The target is the periplasmic heavy metal sensor from Prevotella.

Target sequence: MLKRNTFIILMLLICTFSGFAQRHFNPELFKIQLHKYILEKVQLSNQEKIAFFPIYDQMLNKRRGIFMQLRAIYHTKPVSEQQAKALIAKSDKLEIELKHIEKTYHQQLLRVISARKLCYILKAERHFHRMILKKIAEK

Starting minibinder: SAKEEVEKFWQFFMNFASSPVDKDDEEDIALLKMAPQFSDLFKYYFSNPNYTEEEAHELLEKHRKLYEEVEKRAEAARKAK

Structure prediction before any mutation:
């Protein structure tokens, strides 16, 4: 029946459109989950929460920008030794910039929370990322 | 979609790999030691810019198998203490 074929075509288009729309990963949901996880692991006063998270989220955004550039390097297949050397140099520069970003924002965060709290938060962040890697593996 | 899960995997692996190791956590140590194997998945995978959903599923299955080995090594290390 034409009605059944039309339904199948529509379902295929919906699935294709949904898959295409989701190809561009948006980490905003995981940022919310990360905030919740940090608050479960490290006690922050209301004043500390208000001061900490806007700065912390700026750091996360800048790190993600670096990761996107590193991803683009992985998509580039060098066709010569000269191009390969340039890709290695660019990758090294991006990794150095990543550490510089982290250092800069850590200094800002230390103005609004204690160093011990920042150490605990960075440890919680690492554990959160690993937990997500494990969850992906269990799917 | 599988491609969405691969993008998530890459993002969280990069975050994990860029942070200092937790040397008091055996799973963390095992994952760090196996990081080159996880990195090889991305190099192979991302060198094919028009990868398919089927290729994404294959990568996720390889990730699952590698993560099972991470857990095996971590458990063995905990028992050796």
């Amino acid at each position: 029946m034409l009605k059944r074929n039309t339904f199948i075509i529509l379902m295929l288009l919906i699935c294709t459109f949904s898959g295409f729309a989701q190809r561009h990963f948006n980490p905003e949901l995981f940022k919310i989950q990360l905030h919740k996880y940090i608050l479960e692991k490290v006690q922050l006063s209301n004043q500390e929460k208000i001061a900490f998270f806007p700065i912390y989220d700026q750091m996360l955004n800048k790190r993600r920008g670096i990761f996107m550039q590193l991803r683009a390097i992985y998509h580039t297949k060098p066709v010569s030794e000269q191009q390969a050397k340039a890709l290695i140099a660019k990758s090294d520069k991006l990794e150095i910039e990543l550490k510089h970003i982290e250092k800069t924002y850590h200094q800002q965060l230390l103005r609004v929370i204690s160093a011990r709290k920042l150490c605990y938060i960075l440890k919680a962040e690492r554990h959160f990322h690993r937990m997500i890697l494990k969850k992906i593996a269990e799917k | 979609s599988a491609k969405e899960e691969v993008e998530k995997f890459w993002q969280f692996f990069m975050n994990f790999a860029s942070s200092p190791v937790d040397k008091d956590d055996e799973e963390d140590i095992a994952l760090l030691k196996m990081a080159p194997q996880f990195s090889d998945l991305f190099k192979y995978y991302f060198s094919n810019p028009n990868y398919t959903e089927e290729e994404a599923h294959e990568l996720l299955e390889k990730h699952r198998k590698l993560y099972e080995e991470v857990e095996k090594r971590a458990e063995a290390a905990r028992k050796a203490k």

All structures were computed, and so was every verdict on whether a mutation strengthened, weakened or preserved binding; nothing was measured.

## Design 1: Glu27

Mutating the binder's glutamate 27 to tryptophan gave a far poorer predicted binder. Glu27, in the second helix, had rested against target Arg130. A bulky, neutral ring may suit that positive neighbour badly, but the mutant could not be placed reliably, so its contacts are unknown.

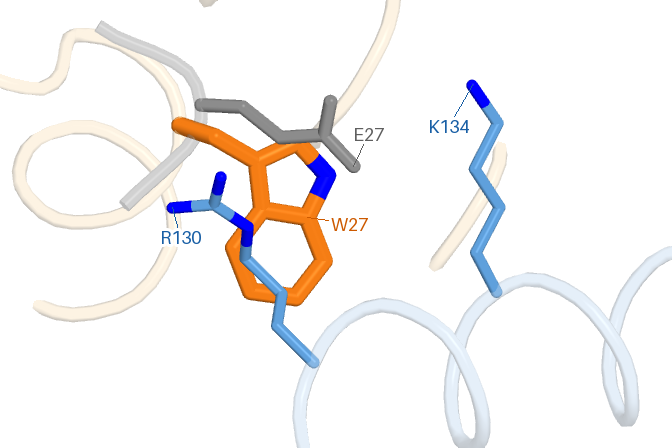
Glutamate 27 to tryptophan, overlaid on the earlier pose near target Arg130 and Lys134, with the old side chain gray, the new one orange and target residues blue. Here and below, any dashes link polar atoms that lie close in one sampled model; only those that persist from model to model count as bonds in the text.

## Design 2: Asp28

Changing aspartate 28 to glutamate made a poorer predicted binder than the start. Asp28 had formed salt bridges from the second helix to target Arg126 and Arg130. Glutamate keeps the charge but adds a carbon, suggesting that reach matters, although the mutant's pose was too uncertain to confirm this.

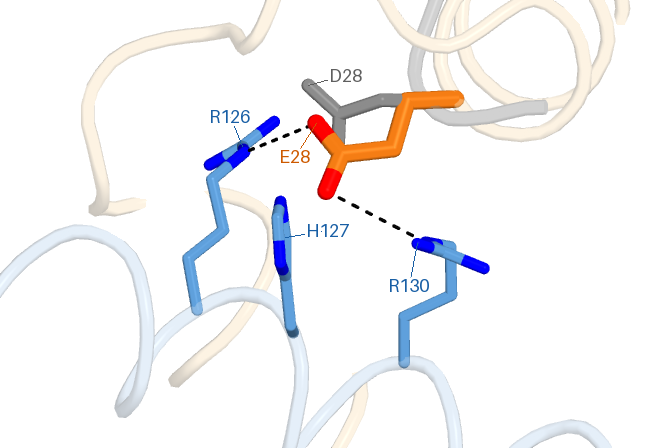
Aspartate 28 to glutamate, with target Arg126, His127 and Arg130.

## Design 3: Asp22

The loop mutation aspartate 22 to asparagine produced a poorer predicted binder. Asp22 had made a salt bridge with target Lys123 and a hydrogen bond with His127. Asparagine is similarly shaped but neutral, so lost charge is a plausible cause, though no dependable pose emerged.

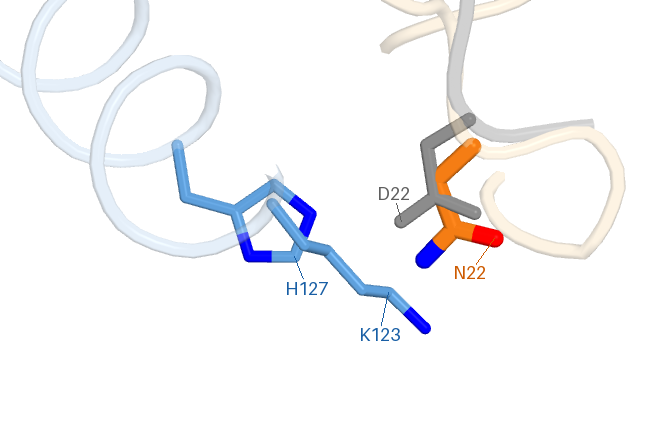
Aspartate 22 to asparagine, overlaid on the earlier pose beside target Lys123 and His127.

## Design 4: Phe12

Mutating phenylalanine 12 to alanine, in the first helix, gave a far better predicted binder, which replaced the start as the working design. The ring had touched target Phe25, Phe30, Phe128, His129, Ile132 and Leu133. Alanine kept only Ile132 and Leu133, while the binder's Gln11 now reached target Phe30, and its His63 reached target Leu133. The ring had probably crowded this hydrophobic patch, keeping its neighbours from settling in.

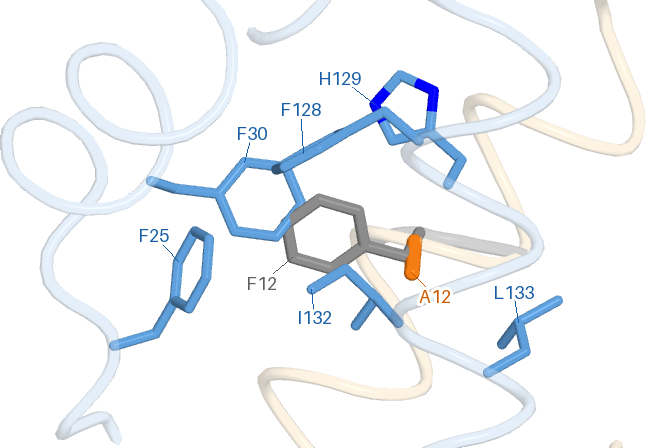
Phenylalanine 12 to alanine, among target Phe25, Phe30, Phe128, His129, Ile132 and Leu133.

## Design 5: Ala12

Taking alanine 12 to isoleucine yielded a poorer predicted binder, so alanine stayed. Isoleucine recovered contact with target Phe25, Phe30 and His129, but the binder's Lys8 lost target Ile132 and its Gln11 lost Phe30. Here too, bulk seemed to come at the neighbours' expense.

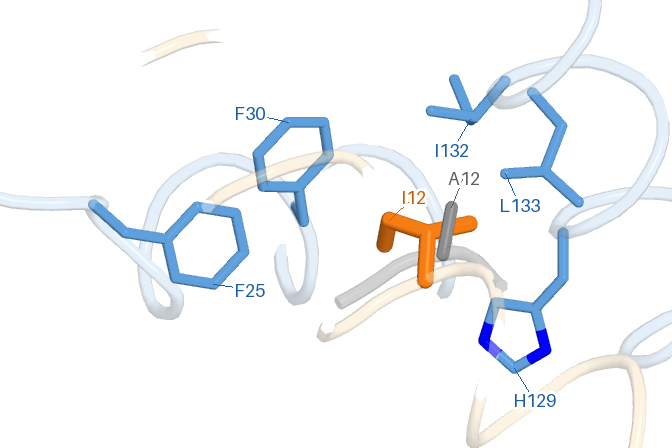
Alanine 12 to isoleucine, with target Phe25, Phe30, His129, Ile132 and Leu133.

## Design 6: Lys8

With lysine 8 mutated to tyrosine, the design was a poorer predicted binder. Lysine had stretched from the first helix across target Phe25, Ile132 and Ile136, whereas tyrosine met only Phe25. That packing apparently outweighed any repulsion between the lysine and nearby target Lys139.

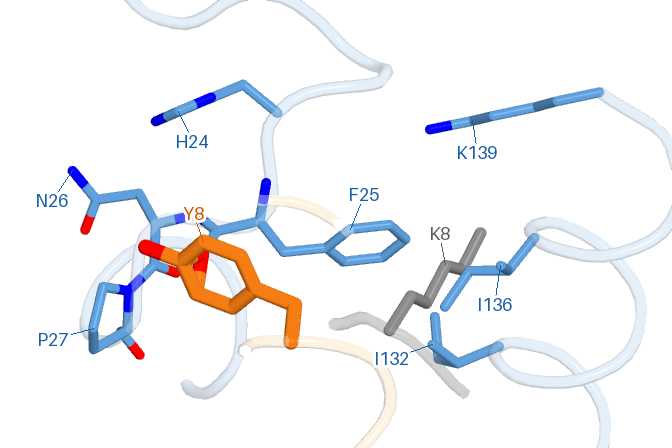
Lysine 8 to tyrosine, near target Phe25, Ile132, Ile136 and Lys139.

## Design 7: Phe16

Changing phenylalanine 16 to tyrosine left predicted binding about the same, and the mutation was not kept. Either ring lay against target Arg126, Arg130 and Leu133. Tyrosine added a hydrogen bond to Arg126, perhaps offset by the loss of one between binder Asp22 and target His127.

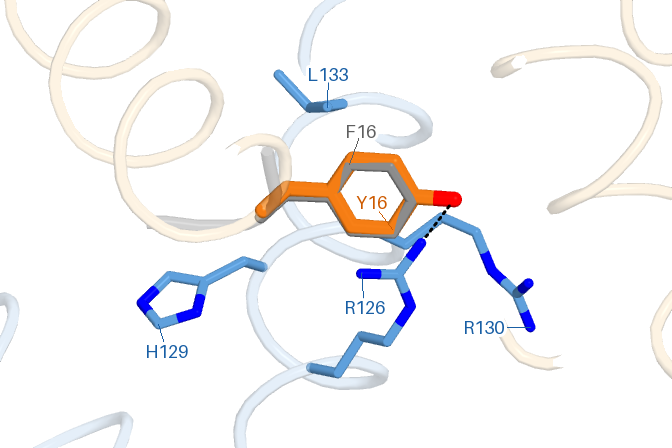
Phenylalanine 16 to tyrosine, with target Arg126, Arg130 and Leu133.

## Design 8: Glu7

Mutating glutamate 7 to glutamine, in the first helix, made a poorer predicted binder. Both side chains touched target Phe25, but the neutral amide gave up the salt bridge to target Arg71, which likely explains the decline.

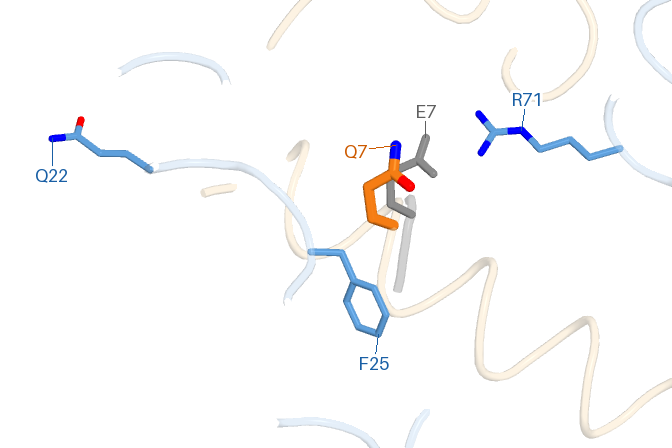
Glutamate 7 to glutamine, with target Gln22, Phe25 and Arg71.

## Design 9: Gln11

Switching glutamine 11 to tyrosine gave a better predicted binder, and Tyr11 joined Ala12 in the working design. Glutamine had touched target Phe25 and Phe30; tyrosine kept those and extended to Arg64 and Phe67. A broad ring plausibly fits this largely aromatic surface better than a polar amide does.

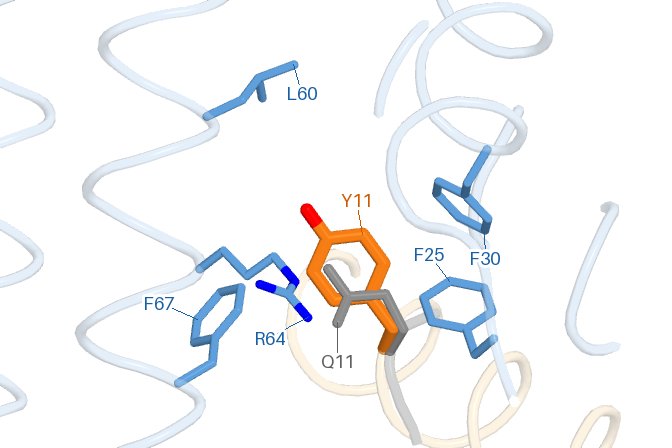
Glutamine 11 to tyrosine, among target Phe25, Phe30, Arg64 and Phe67.

## Design 10: Ser19

Mutating serine 19 to asparagine produced a comparable predicted binder, and serine stayed. This loop residue traded its backbone and side-chain hydrogen bonds to target Arg126 for simple packing against it, suggesting that those bonds were replaceable.

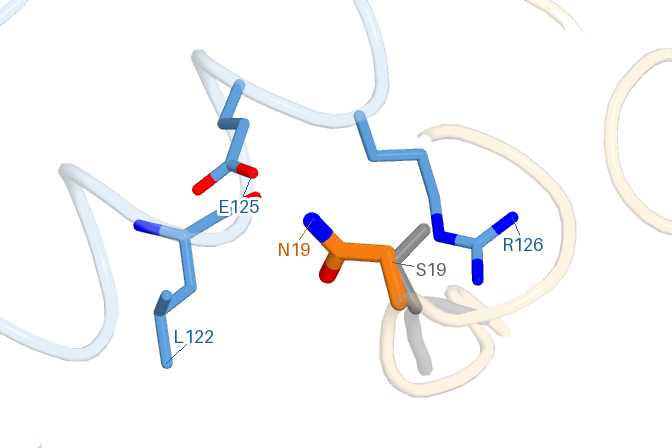
Serine 19 to asparagine, near target Leu122, Glu125 and Arg126.

## Design 11: Pro49

Changing proline 49 to isoleucine made neither a better nor a poorer predicted binder, so proline remained. Both nonpolar residues leaned on target His75 from a binder loop, and the larger one found no new partner.

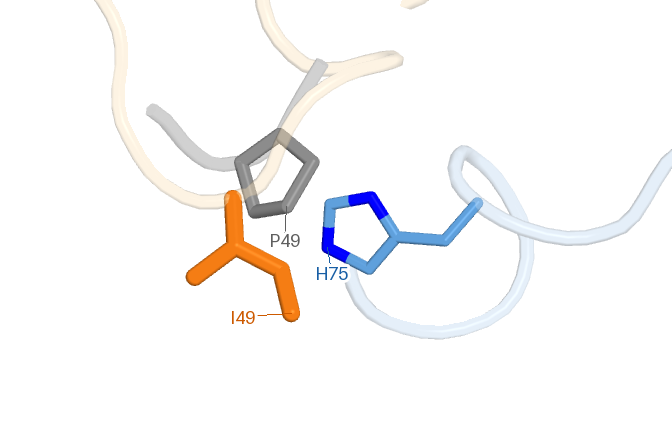
Proline 49 to isoleucine, beside target His75.

## Design 12: Lys8

Mutating lysine 8 to arginine gave a similar predicted binder and was not carried forward. Arginine held on to target Phe25 and Ile132, lost Phe30 and Ile136, and hydrogen-bonded to Gln33. Its charge also no longer sat close to target Lys139, so gains and losses may have balanced.

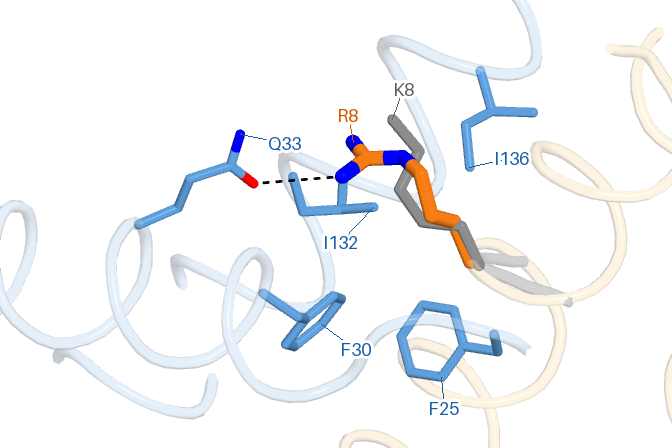
Lysine 8 to arginine, with target Phe25, Phe30, Gln33, Ile132 and Ile136.

## Design 13: Phe13

Turning phenylalanine 13 to aspartate resulted in a poorer predicted binder. The ring, on the first helix, had packed against target Leu133, which aspartate hardly reached. A short, charged side chain is probably a poor partner for that greasy surface.

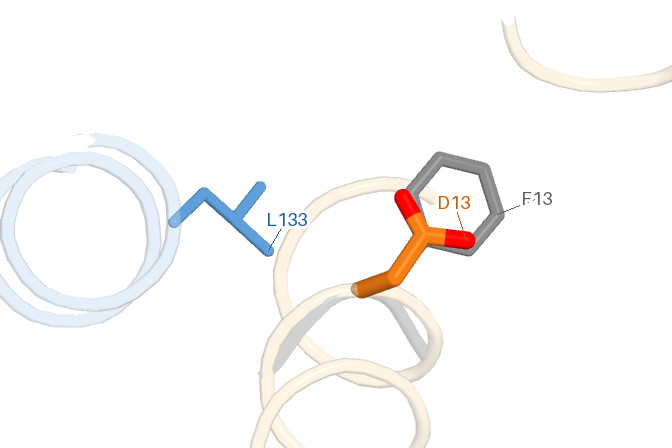
Phenylalanine 13 to aspartate, beside target Leu133.

## Design 14: Asn15

Lengthening asparagine 15 to glutamine made the design a poorer predicted binder. Contact with target Phe67 and His129 survived, but the hydrogen bond to target Arg63 disappeared, as did binder Ser18's bond to the same arginine. The extra carbon may have pushed the amide out of position.

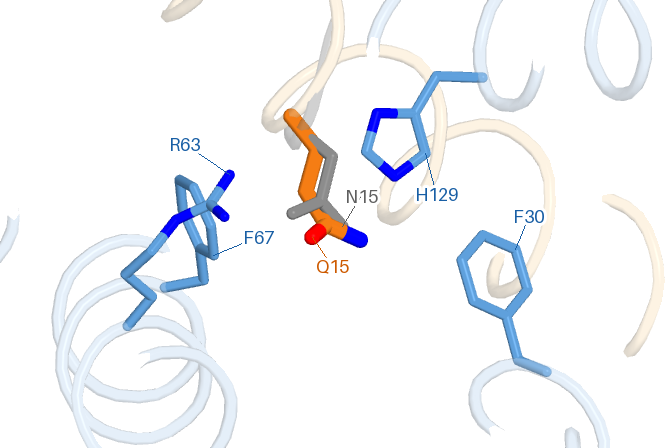
Asparagine 15 to glutamine, with target Arg63, Phe67 and His129.

## Design 15: Asp28

Mutating aspartate 28 to leucine gave a far poorer predicted binder. Leucine still touched target Arg126 but could form no salt bridge with it or with Arg130. Together with the glutamate result, this suggests that the site needs both negative charge and a short side chain.

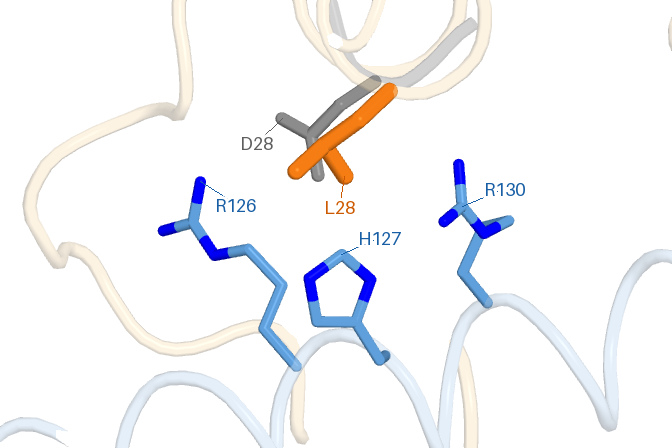
Aspartate 28 to leucine, with target Arg126, His127 and Arg130.

## Design 16: Leu32

Trimming leucine 32 to alanine, in the second helix, produced a better predicted binder that became the working design. Both residues only grazed target Arg126, and elsewhere binder Ser18 lost touch with target Phe67. These contacts do not explain the gain.

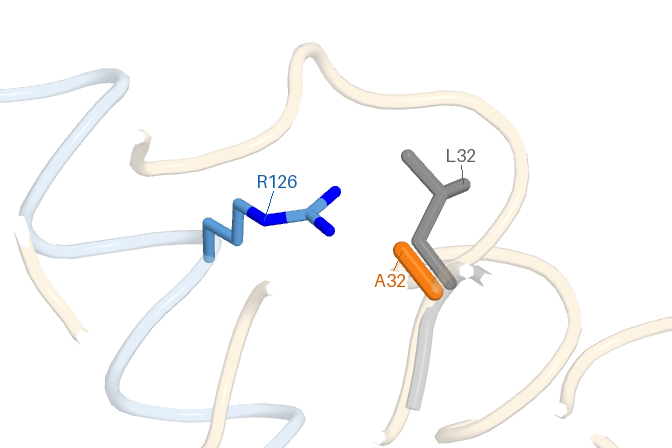
Leucine 32 to alanine, near target Arg126.

## Design 17: Lys43

After lysine 43 was changed to valine, predicted binding held steady, and the working design kept lysine. Either residue packed from the second helix against target Tyr74, a contact that apparently needed no charge. A salt bridge appeared between binder Asp22 and target Lys123 without evident benefit.

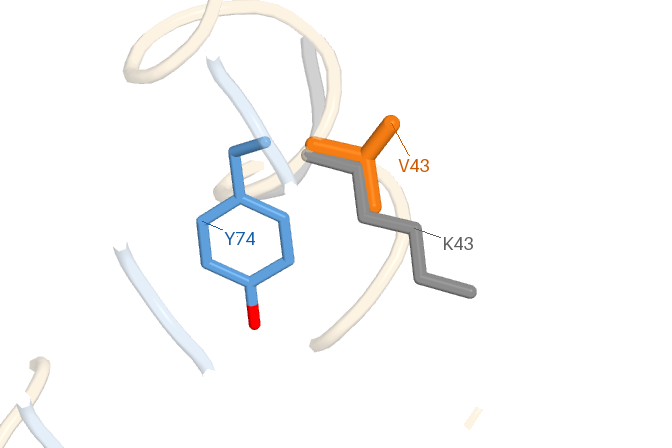
Lysine 43 to valine, beside target Tyr74.

## Design 18: Tyr67

Mutating tyrosine 67 to isoleucine, in the third helix, gave a roughly equivalent predicted binder and was not adopted. Isoleucine covered target Leu133, Lys134 and Ala137 as tyrosine had, so the ring seems dispensable. Other contacts shifted both ways: binder Leu60 reached target Ile136, while binder Glu5 lost its salt bridge to target Lys139.

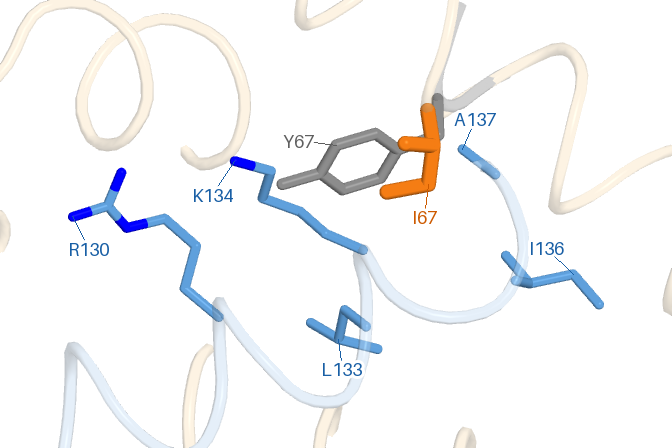
Tyrosine 67 to isoleucine, with target Leu133, Lys134 and Ala137.

## What this target wants

Design 16 was the best overall and a far better predicted binder than the start. It combined phenylalanine 12 to alanine, glutamine 11 to tyrosine and leucine 32 to alanine.

Final sequence: SAKEEVEKFWYAFMNFASSPVDKDDEEDIALAKMAPQFSDLFKYYFSNPNYTEEEAHELLEKHRKLYEEVEKRAEAARKAK

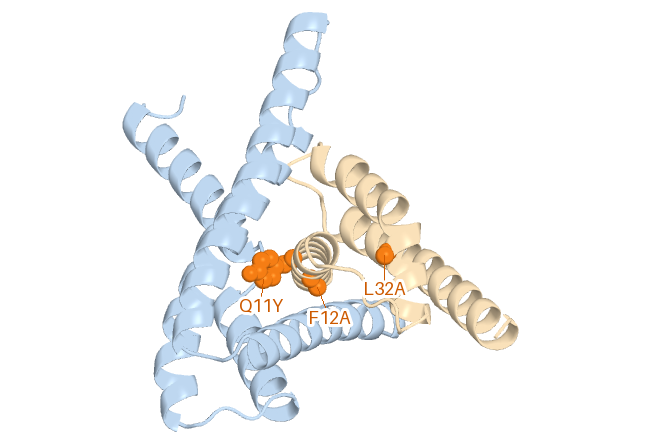
The final complex, with the target pale blue, the binder pale orange and side chains that differ from the start as orange spheres.

The predictions favor a first helix shaped to the target's hydrophobic surface around Phe25, Phe30, Phe67, Ile132 and Leu133. On the binder, that means tyrosine at 11, a small alanine at 12, a hydrophobic ring at 13 and a long, flexible lysine or arginine at 8. Phenylalanine or tyrosine serves at 16.

They also favor well-placed partners for the target's basic residues: binder Glu7 for target Arg71, binder Asn15 for target Arg63, and binder Asp28 for target Arg126 and Arg130. The acids at binder positions 22 and 27 look worth keeping, though the structural evidence is less certain. Alanine is preferred to leucine at 32 for unclear reasons, while 19, 43, 49 and 67 each tolerated the substitution tried.

The changes to avoid, by these predictions, are bulk at 12, tyrosine at 8, aspartate at 13, removal of the acids at 7, 22, 27 or 28, and even one extra carbon at 15 or 28.